Target, GCN5-related N-acetyltransferase from Chloroflexota: MTIVVVQTRPEHIPQLVIHQQVCFPHLHPDDHFDAENFANHLRLFPEGQHVALDGDRVVGQSSTFRISGEKVFHHHTFEEIVDHGNFGNHDPAGEWLYGADMSVHPDYRGRGISRMLYDARKALIRRLGLKGMVAGGMLPGYAAYRDQMTVEEYVDAVVAGRLTDPTLTPQLRNGFTVRGIIYNHIRDSNMPHAALIVWEP
Starting nanobody, numbered sequentially along the chain shown: QVQLVESGGGLVQPGGSLRLSCAASGFTFSKYSMNWYRQVPGQGLEWVTSILSDGEAFYADSVKGRFTVSRDNPKSTVSLQMNSLKPEDTGVYYCMAKRILSPDARHWGQGTQVTVSS

In silico complex, binder last:
Amino acid sequence: MTIVVVQTRPEHIPQLVIHQQVCFPHLHPDDHFDAENFANHLRLFPEGQHVALDGDRVVGQSSTFRISGEKVFHHHTFEEIVDHGNFGNHDPAGEWLYGADMSVHPDYRGRGISRMLYDARKALIRRLGLKGMVAGGMLPGYAAYRDQMTVEEYVDAVVAGRLTDPTLTPQLRNGFTVRGIIYNHIRDSNMPHAALIVWEP
Amino acid sequence: QVQLVESGGGLVQPGGSLRLSCAASGFTFSKYSMNWYRQVPGQGLEWVTSILSDGEAFYADSVKGRFTVSRDNPKSTVSLQMNSLKPEDTGVYYCMAKRILSPDARHWGQGTQVTVSS
């Protein structure tokens, strides 16, 4: 079984819509990227969109756009920065790559696919001469600690290796560093905050 | 004021055909992507097909080649022609309209039942 990462093509869109439902089964369809979102990403920034394939099967995906440091390092919510999945903030002159989404099919996890997708982003960053990539790293493990510590203390503990987080720990292993907290990044009373994560070549 | 009304559901034998229709009102239909989802018993909503405002259509692999989506912008309708129906196509079919620039511009119909059974 050979997994390859390639640039997303229009024929991958039907599988990407299903991939959203498979990867985020607890979310309503209103909260998934849909066919029009993916089509628009390919119109705006085709070279920034990648899929991981097992034969013809989409088993992973990565969605990105370019953005200025002034916009990305200023406070934002997820919906603001991704423009409701439209990527309307994409700037062809932007010096940073924003990581809007990355997901791996549940049956294919633990096989290094996310690393392959991050490597494709890193290669793009070098090819375009960008400064690096930025994302709002979600913190699913914080809910268990919210009565014990602040989100800042939790992130510090994960960075130090005293705790692990199912999302942030793999991101650190892929070379990201944490530059701060994006408070209230999503509307979720349980887990509203994200780590501002940055990778530089 | 916004309304999406599905029709055309019913009981059909395996191998049969149905044509669903979704009539829209209360918004500028030509600006929206139109989508069909189905609620399969024991499962969540499953995406079936999308047709974008410019007419480009996408299909789930499970229905590709059997289902055809179309839109009539002057009449504010989207249709789903379902051929070679299988028992696994049984479910409540929902029409959904979405304008990509606004999450508040998502509208769902009430659904129409499709039953494929001998």

The structures and the changes in binding described here are all computed; none has been measured.

### Design 1: p.Leu52Tyr and p.Lys98Ser

p.Leu52Tyr with p.Lys98Ser, when placed in the incumbent (the best design so far, here the starting one), is predicted to shift binding to the target strongly and unfavorably. In the incumbent, the binder's Leu52, in CDR2, lies against target Glu36. Its Lys98, in CDR3, forms a salt bridge with target Asp34 and a hydrogen bond with Asn37. The model finds no reliable placement for the variant, so its new contacts cannot be read. Loss of the lysine's positive charge opposite an acid plausibly contributes, but the two changes are not separated. The starting design remains the incumbent.

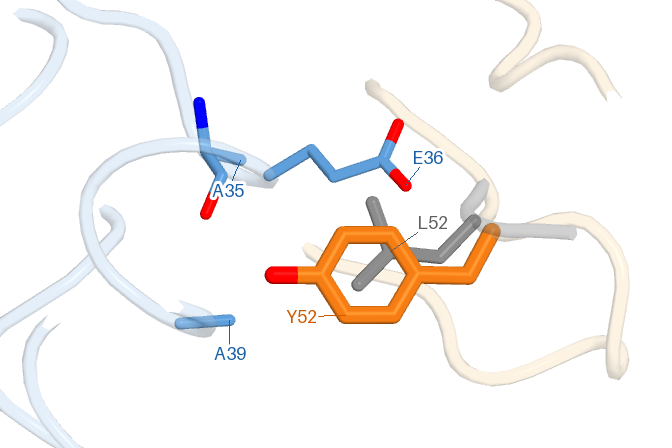
Close-up of p.Leu52Tyr laid onto the incumbent's pose, with target Ala35, Glu36 and Ala39; the old side chain is gray, the new one orange and the target blue. Dashes in these pictures mark polar contacts in a single prediction; the text follows the consensus of the predictions, so the two can differ.

### Design 2: p.Pro103Tyr and p.Arg106Lys

The predicted effect of p.Pro103Tyr with p.Arg106Lys on target engagement is a large reduction relative to the incumbent. Both residues are in CDR3. Pro103 sits against target His84, while the Arg106 side chain hydrogen-bonds to the backbone of target Asp30 and rests on that residue. Again the variant has no dependable pose. Lysine keeps arginine's positive charge, so loss of charge does not explain the result; the bulk of Tyr103 may contribute, but this pair cannot say. Neither change is kept.

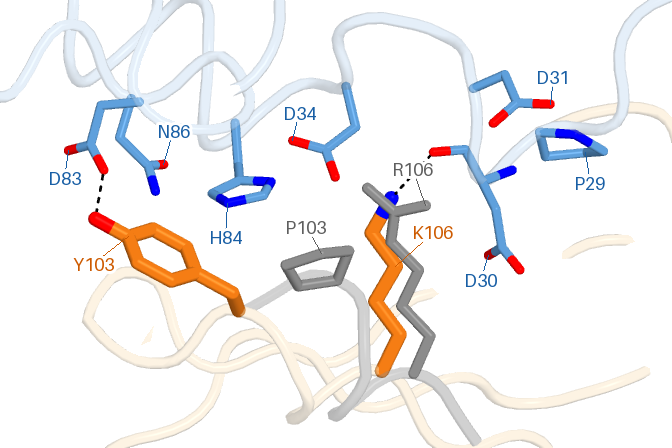
Close-up of p.Pro103Tyr and p.Arg106Lys, with target Pro29, Asp30, Asp31, Asp34, Asp83, His84 and Asn86.

### Design 3: p.Pro103Ala

p.Pro103Ala likely makes the binder, relative to the incumbent, a tighter one by prediction. The smaller Ala103 still lies against target His84, as Pro103 does, and no other contact is seen to change. The contacts therefore do not explain the gain. The variant becomes the incumbent, with alanine at position 103.

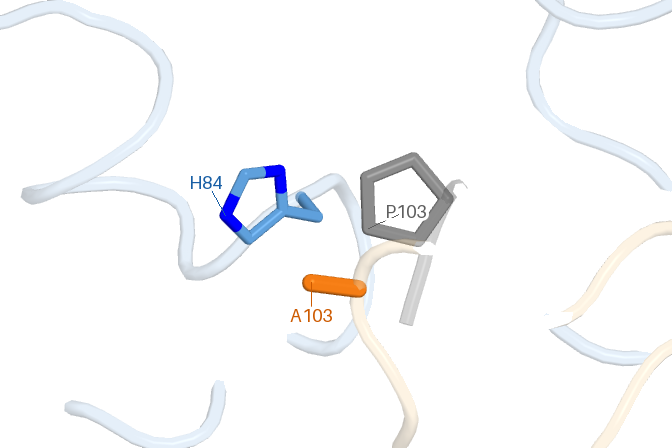
Close-up of p.Pro103Ala beside target His84.

### Design 4: p.Leu52Ala and p.Ser102Asn

p.Leu52Ala with p.Ser102Asn, when placed in the incumbent, is predicted to shift binding to the target strongly and unfavorably. Leu52 covers part of target Glu36, whereas Ser102, in CDR3, makes only marginal contact with target Asn86. The variant's pose is too uncertain to show what replaces them. Alanine offers less surface than leucine, a possible reason for part of the loss, though asparagine arrives at the same time. The incumbent stays unchanged.

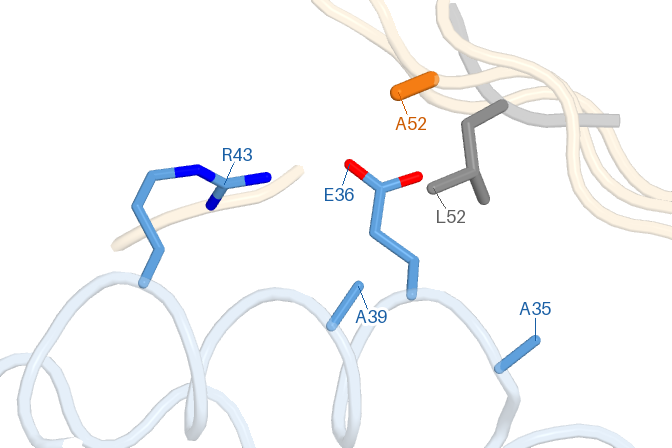
Close-up of p.Leu52Ala, with target Ala35, Glu36, Ala39 and Arg43.

### Design 5: p.Ser102Asn

The predicted effect of p.Ser102Asn on target engagement is a reduction relative to the incumbent. The slight contact between Ser102 and target Asn86 is not replaced by any lasting contact from Asn102. Elsewhere, the binder's Ser33, in CDR1, gains a hydrogen bond to target Glu36, which evidently does not compensate. The larger amide side chain may simply fit less well here. Because this change alone costs less than its pairing with p.Leu52Ala, the alanine probably adds harm of its own. Ser102 is retained.

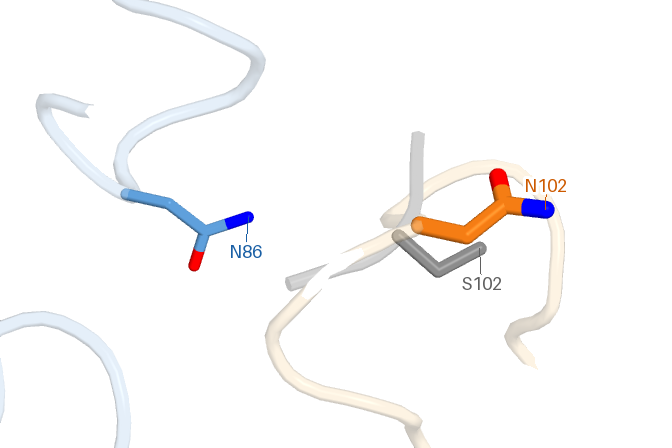
Close-up of p.Ser102Asn beside target Asn86.

### Design 6: p.Arg99Tyr and p.Ala103Pro

p.Arg99Tyr with p.Ala103Pro likely makes the binder, relative to the incumbent, a looser one by prediction. Position 99, in CDR3, has no lasting target contact with either side chain, and position 103 stays against target His84. Around them, Ser33 gains a hydrogen bond to target Glu36, and Ile100 gains contact with Asn40 and a backbone hydrogen bond to Asn86; Leu101 loses its contact with Asn86. On balance these shifts do not explain the loss. Arg99 and Ala103 both stay.

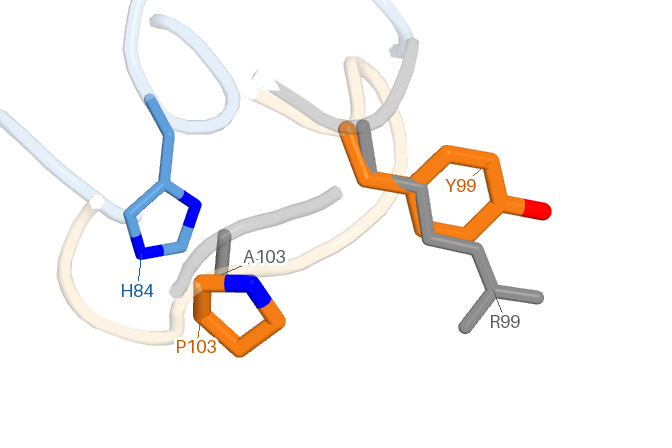
Close-up of p.Arg99Tyr and p.Ala103Pro, with target His84.

### Design 7: p.Arg106His

p.Arg106His, when placed in the incumbent, is predicted to shift binding to the target strongly and unfavorably. In the incumbent, Arg106 forms salt bridges with target Asp30 and Asp34, and its side chain hydrogen-bonds to the backbone of Pro29, Asp30 and His32. His106 keeps only a hydrogen bond to Asp30, and the binder settles in a different pose. Histidine is shorter and largely uncharged at neutral pH, so it is probably a poor substitute beside these acids. The arginine is kept.

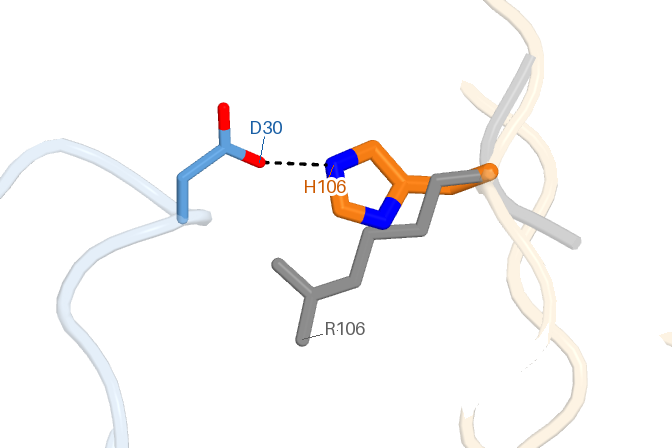
Close-up of p.Arg106His beside target Asp30, with the old binder laid onto the new pose.

### Design 8: p.Ile100Ser, p.Asp104Ala and p.Ala105Ile

The predicted effect of p.Ile100Ser, p.Asp104Ala and p.Ala105Ile together on target engagement is an improvement relative to the incumbent. All three are in CDR3. Ile100 rests against target Glu36, whereas Ser100 hydrogen-bonds to it. Asp104 has no lasting contact, but Ala104 sits against target His84; position 105 has none before or after. The backbone of Ser102 gains a hydrogen bond to Asn86, while Ser33, Lys98 and Leu101 each lose a contact. A polar serine plausibly suits the charged glutamate better than isoleucine does, but the gain belongs to the trio. All three changes carry forward.

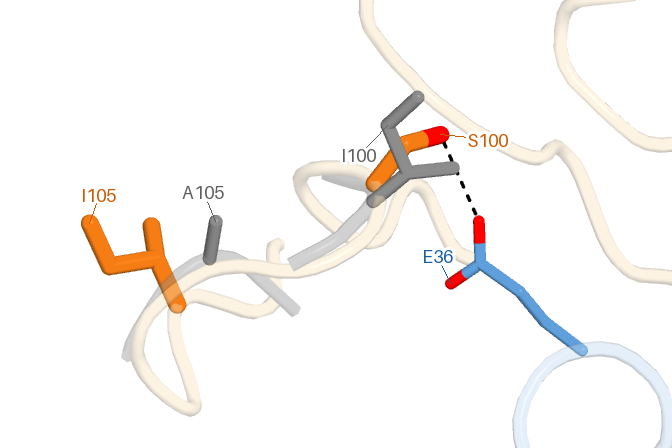
Close-up of p.Ile100Ser and p.Ala105Ile, with target Glu36.

### Design 9: p.Lys31Asp

p.Lys31Asp likely makes the binder, relative to the incumbent, neither tighter nor looser by prediction. Position 31, in CDR1, has no lasting target contact as lysine or as aspartate. Even a reversal of charge seems to matter little here, probably because the side chain is not engaged. The incumbent keeps Lys31.

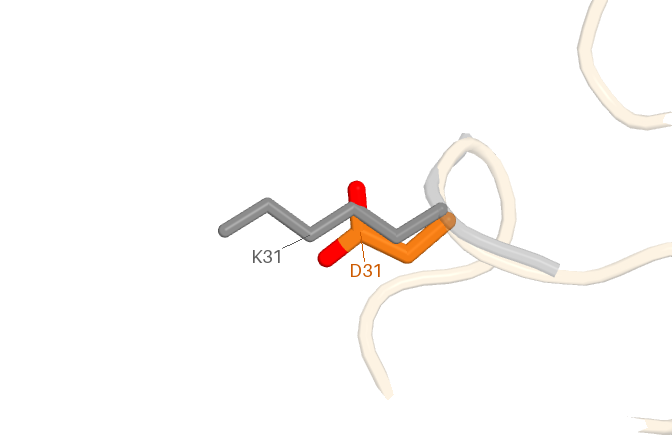
Close-up of p.Lys31Asp, with no target residue near enough to be drawn.

### Design 10: p.Leu101Lys

p.Leu101Lys, when placed in the incumbent, is predicted to leave binding to the target about where it was. Leu101, in CDR3, lies against target Asn40. Lys101 gives up that contact, and its backbone hydrogen-bonds to target Asn86, in place of the similar bond from the backbone of Ser102. One contact is roughly exchanged for another, which may be why little changes. Leu101 stays in the incumbent.

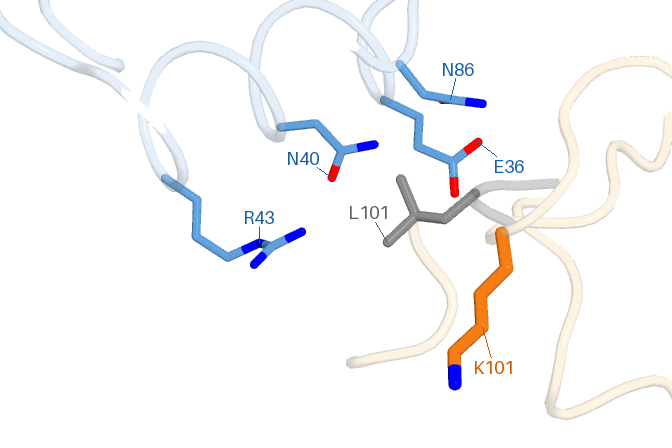
Close-up of p.Leu101Lys, with target Glu36, Asn40, Arg43 and Asn86.

### Design 11: p.Ser33Ala, p.Leu101Tyr and p.Ser102Asp

The predicted effect of p.Ser33Ala, p.Leu101Tyr and p.Ser102Asp together on target engagement is a reduction relative to the incumbent. Ala33 rests more firmly against target Glu36 than Ser33 does. Tyr101, however, loses the contact with Asn40 and only grazes Asn86, and Asp102 lacks the backbone hydrogen bond to Asn86 that Ser102 makes. The weakened contacts of CDR3 probably outweigh the gain at position 33, although the three changes are not separated. None is adopted.

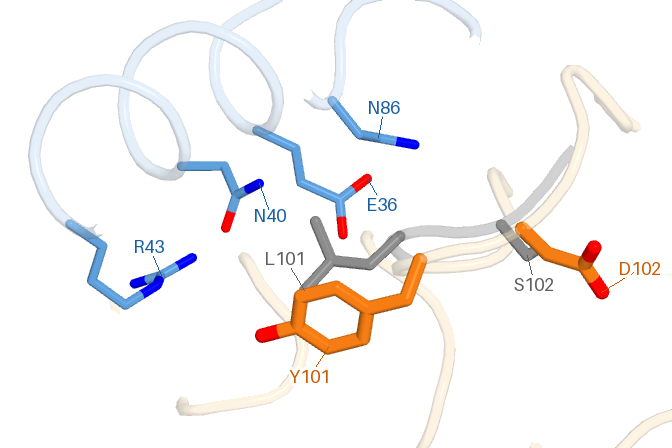
Close-up of p.Leu101Tyr and p.Ser102Asp, with target Glu36, Asn40, Arg43 and Asn86.

### Design 12: p.Leu101Asp and p.Ala103Pro

p.Leu101Asp with p.Ala103Pro likely makes the binder, relative to the incumbent, a tighter one by prediction. Asp101 has no lasting contact, so Leu101's hold on target Asn40 is lost. Pro103 lies against both His84 and Asn86, where Ala103 makes only slight contact with His84. Ser33 gains a hydrogen bond to Glu36, Lys98 moves its packing from Asp34 to Glu36, and the backbone hydrogen bond to Asn86 passes from Ser102 to Ser100. The broader contact of Pro103 may help, but the pair shares the credit. Both changes enter the incumbent, which again has proline at position 103.

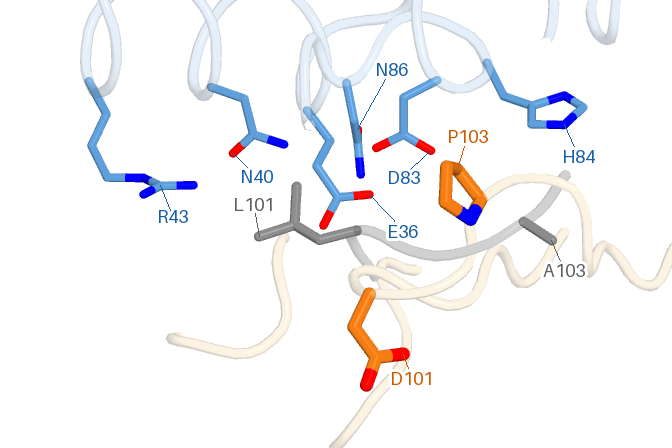
Close-up of p.Leu101Asp and p.Ala103Pro, with target Glu36, Asn40, Arg43, Asp83, His84 and Asn86.

### Design 13: p.Lys98Ser

p.Lys98Ser, when placed in the incumbent, is predicted to shift binding to the target strongly and unfavorably. Lys98 forms salt bridges with target Asp34 and Glu36 and lies along Glu36. The serine variant has no trustworthy pose. Serine carries no charge to pair with the two acids, the likely reason for the loss, and here the change stands alone. Lys98 is kept.

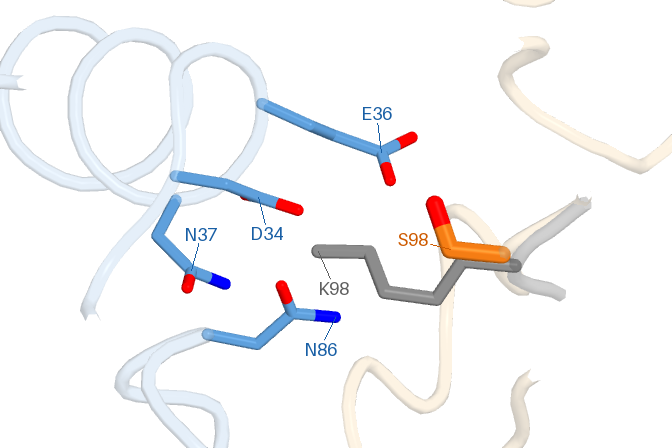
Close-up of p.Lys98Ser laid onto the incumbent's pose, with target Asp34, Glu36, Asn37 and Asn86.

### Design 14: p.Ala104Ser

The predicted effect of p.Ala104Ser on target engagement is comparable to the incumbent. Both Ala104 and Ser104 sit against target His84. The side chains are similarly small, which fits the unchanged result. The incumbent keeps alanine.

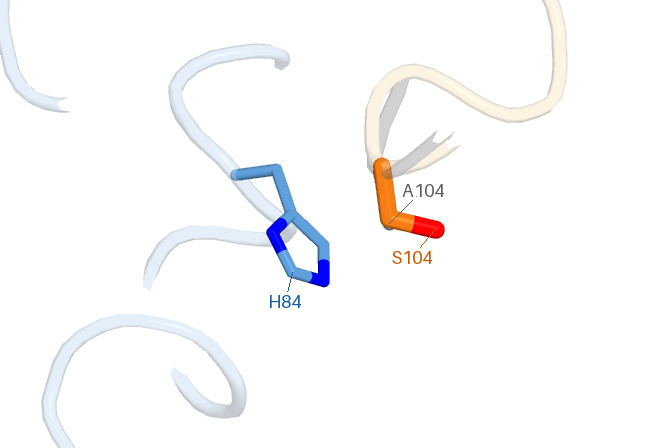
Close-up of p.Ala104Ser beside target His84.

### Design 15: p.Ser33Tyr, p.Tyr59Ile and p.Lys98Arg

p.Ser33Tyr, p.Tyr59Ile and p.Lys98Arg together likely make the binder, relative to the incumbent, a much looser one by prediction. Ser33 hydrogen-bonds to target Glu36, Tyr59, in CDR2, has a marginal contact with Pro14, and Lys98 bridges Asp34 and Glu36. No reliable pose emerges for the variant. Arginine preserves the positive charge, so charge loss is not the explanation; the much larger Tyr33 may be hard to accommodate, but the trio leaves this open. None of the changes is kept.

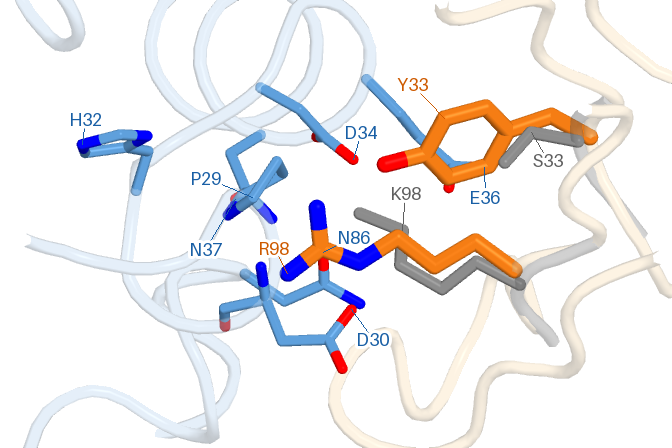
Close-up of p.Ser33Tyr and p.Lys98Arg laid onto the incumbent's pose, with target Pro29, Asp30, His32, Asp34, Glu36, Asn37 and Asn86.

### Overall best and what the target favors

The overall best is Design 12, predicted to bind far better than the starting nanobody. It differs from the start by p.Ile100Ser, p.Leu101Asp, p.Asp104Ala and p.Ala105Ile.

Final sequence: QVQLVESGGGLVQPGGSLRLSCAASGFTFSKYSMNWYRQVPGQGLEWVTSILSDGEAFYADSVKGRFTVSRDNPKSTVSLQMNSLKPEDTGVYYCMAKRSDSPAIRHWGQGTQVTVSS

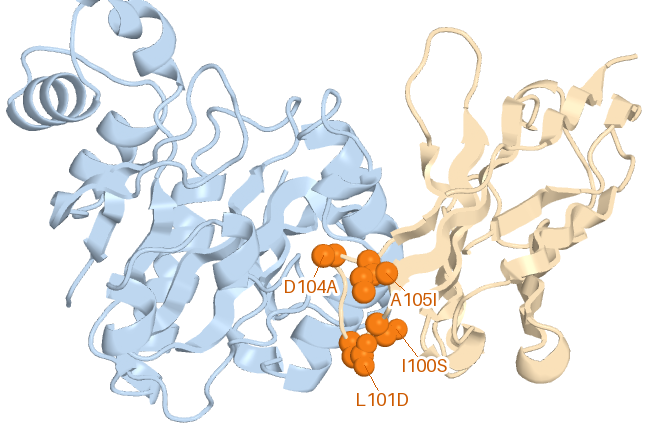
The whole final complex, with the target pale blue, the binder pale orange and the side chains that differ from the start as orange spheres.

The predictions favor a positively charged CDR3 facing the target's acids. Lysine at 98, toward Asp34 and Glu36, and arginine at 106, toward Asp30, are the clearest needs: serine at 98 and histidine at 106 each cost heavily alone. Arginine at 98 and lysine at 106 appear only in poor combinations, so positive charge alone may not suffice.

Leucine at 52, against Glu36, seems worth keeping, since both tyrosine and alanine accompany large losses, though never alone. Serine suits 102 better than asparagine; aspartate there is part of a weaker trio. Serine at 100 and 33 can hydrogen-bond to Glu36, but neither position is tested alone.

Near His84, small residues serve at 104, where alanine and serine are equivalent. At 103, proline and alanine are both workable, with the preference apparently depending on the surrounding loop, while tyrosine is suspect. Position 101 tolerates leucine or lysine, and aspartate belongs to the best design. Position 31 appears free to vary.

The framework residues Tyr37, Leu45, Trp47 and Trp108, with Phe58 of CDR2, supply a largely hydrophobic base against Ile13, Pro14, Val17, Ile18 and Pro29. They are never varied, so their importance is inferred from contacts only. The predictions advise against removing positive charge at 98 or 106, and suggest caution with bulky side chains at 33 and 103.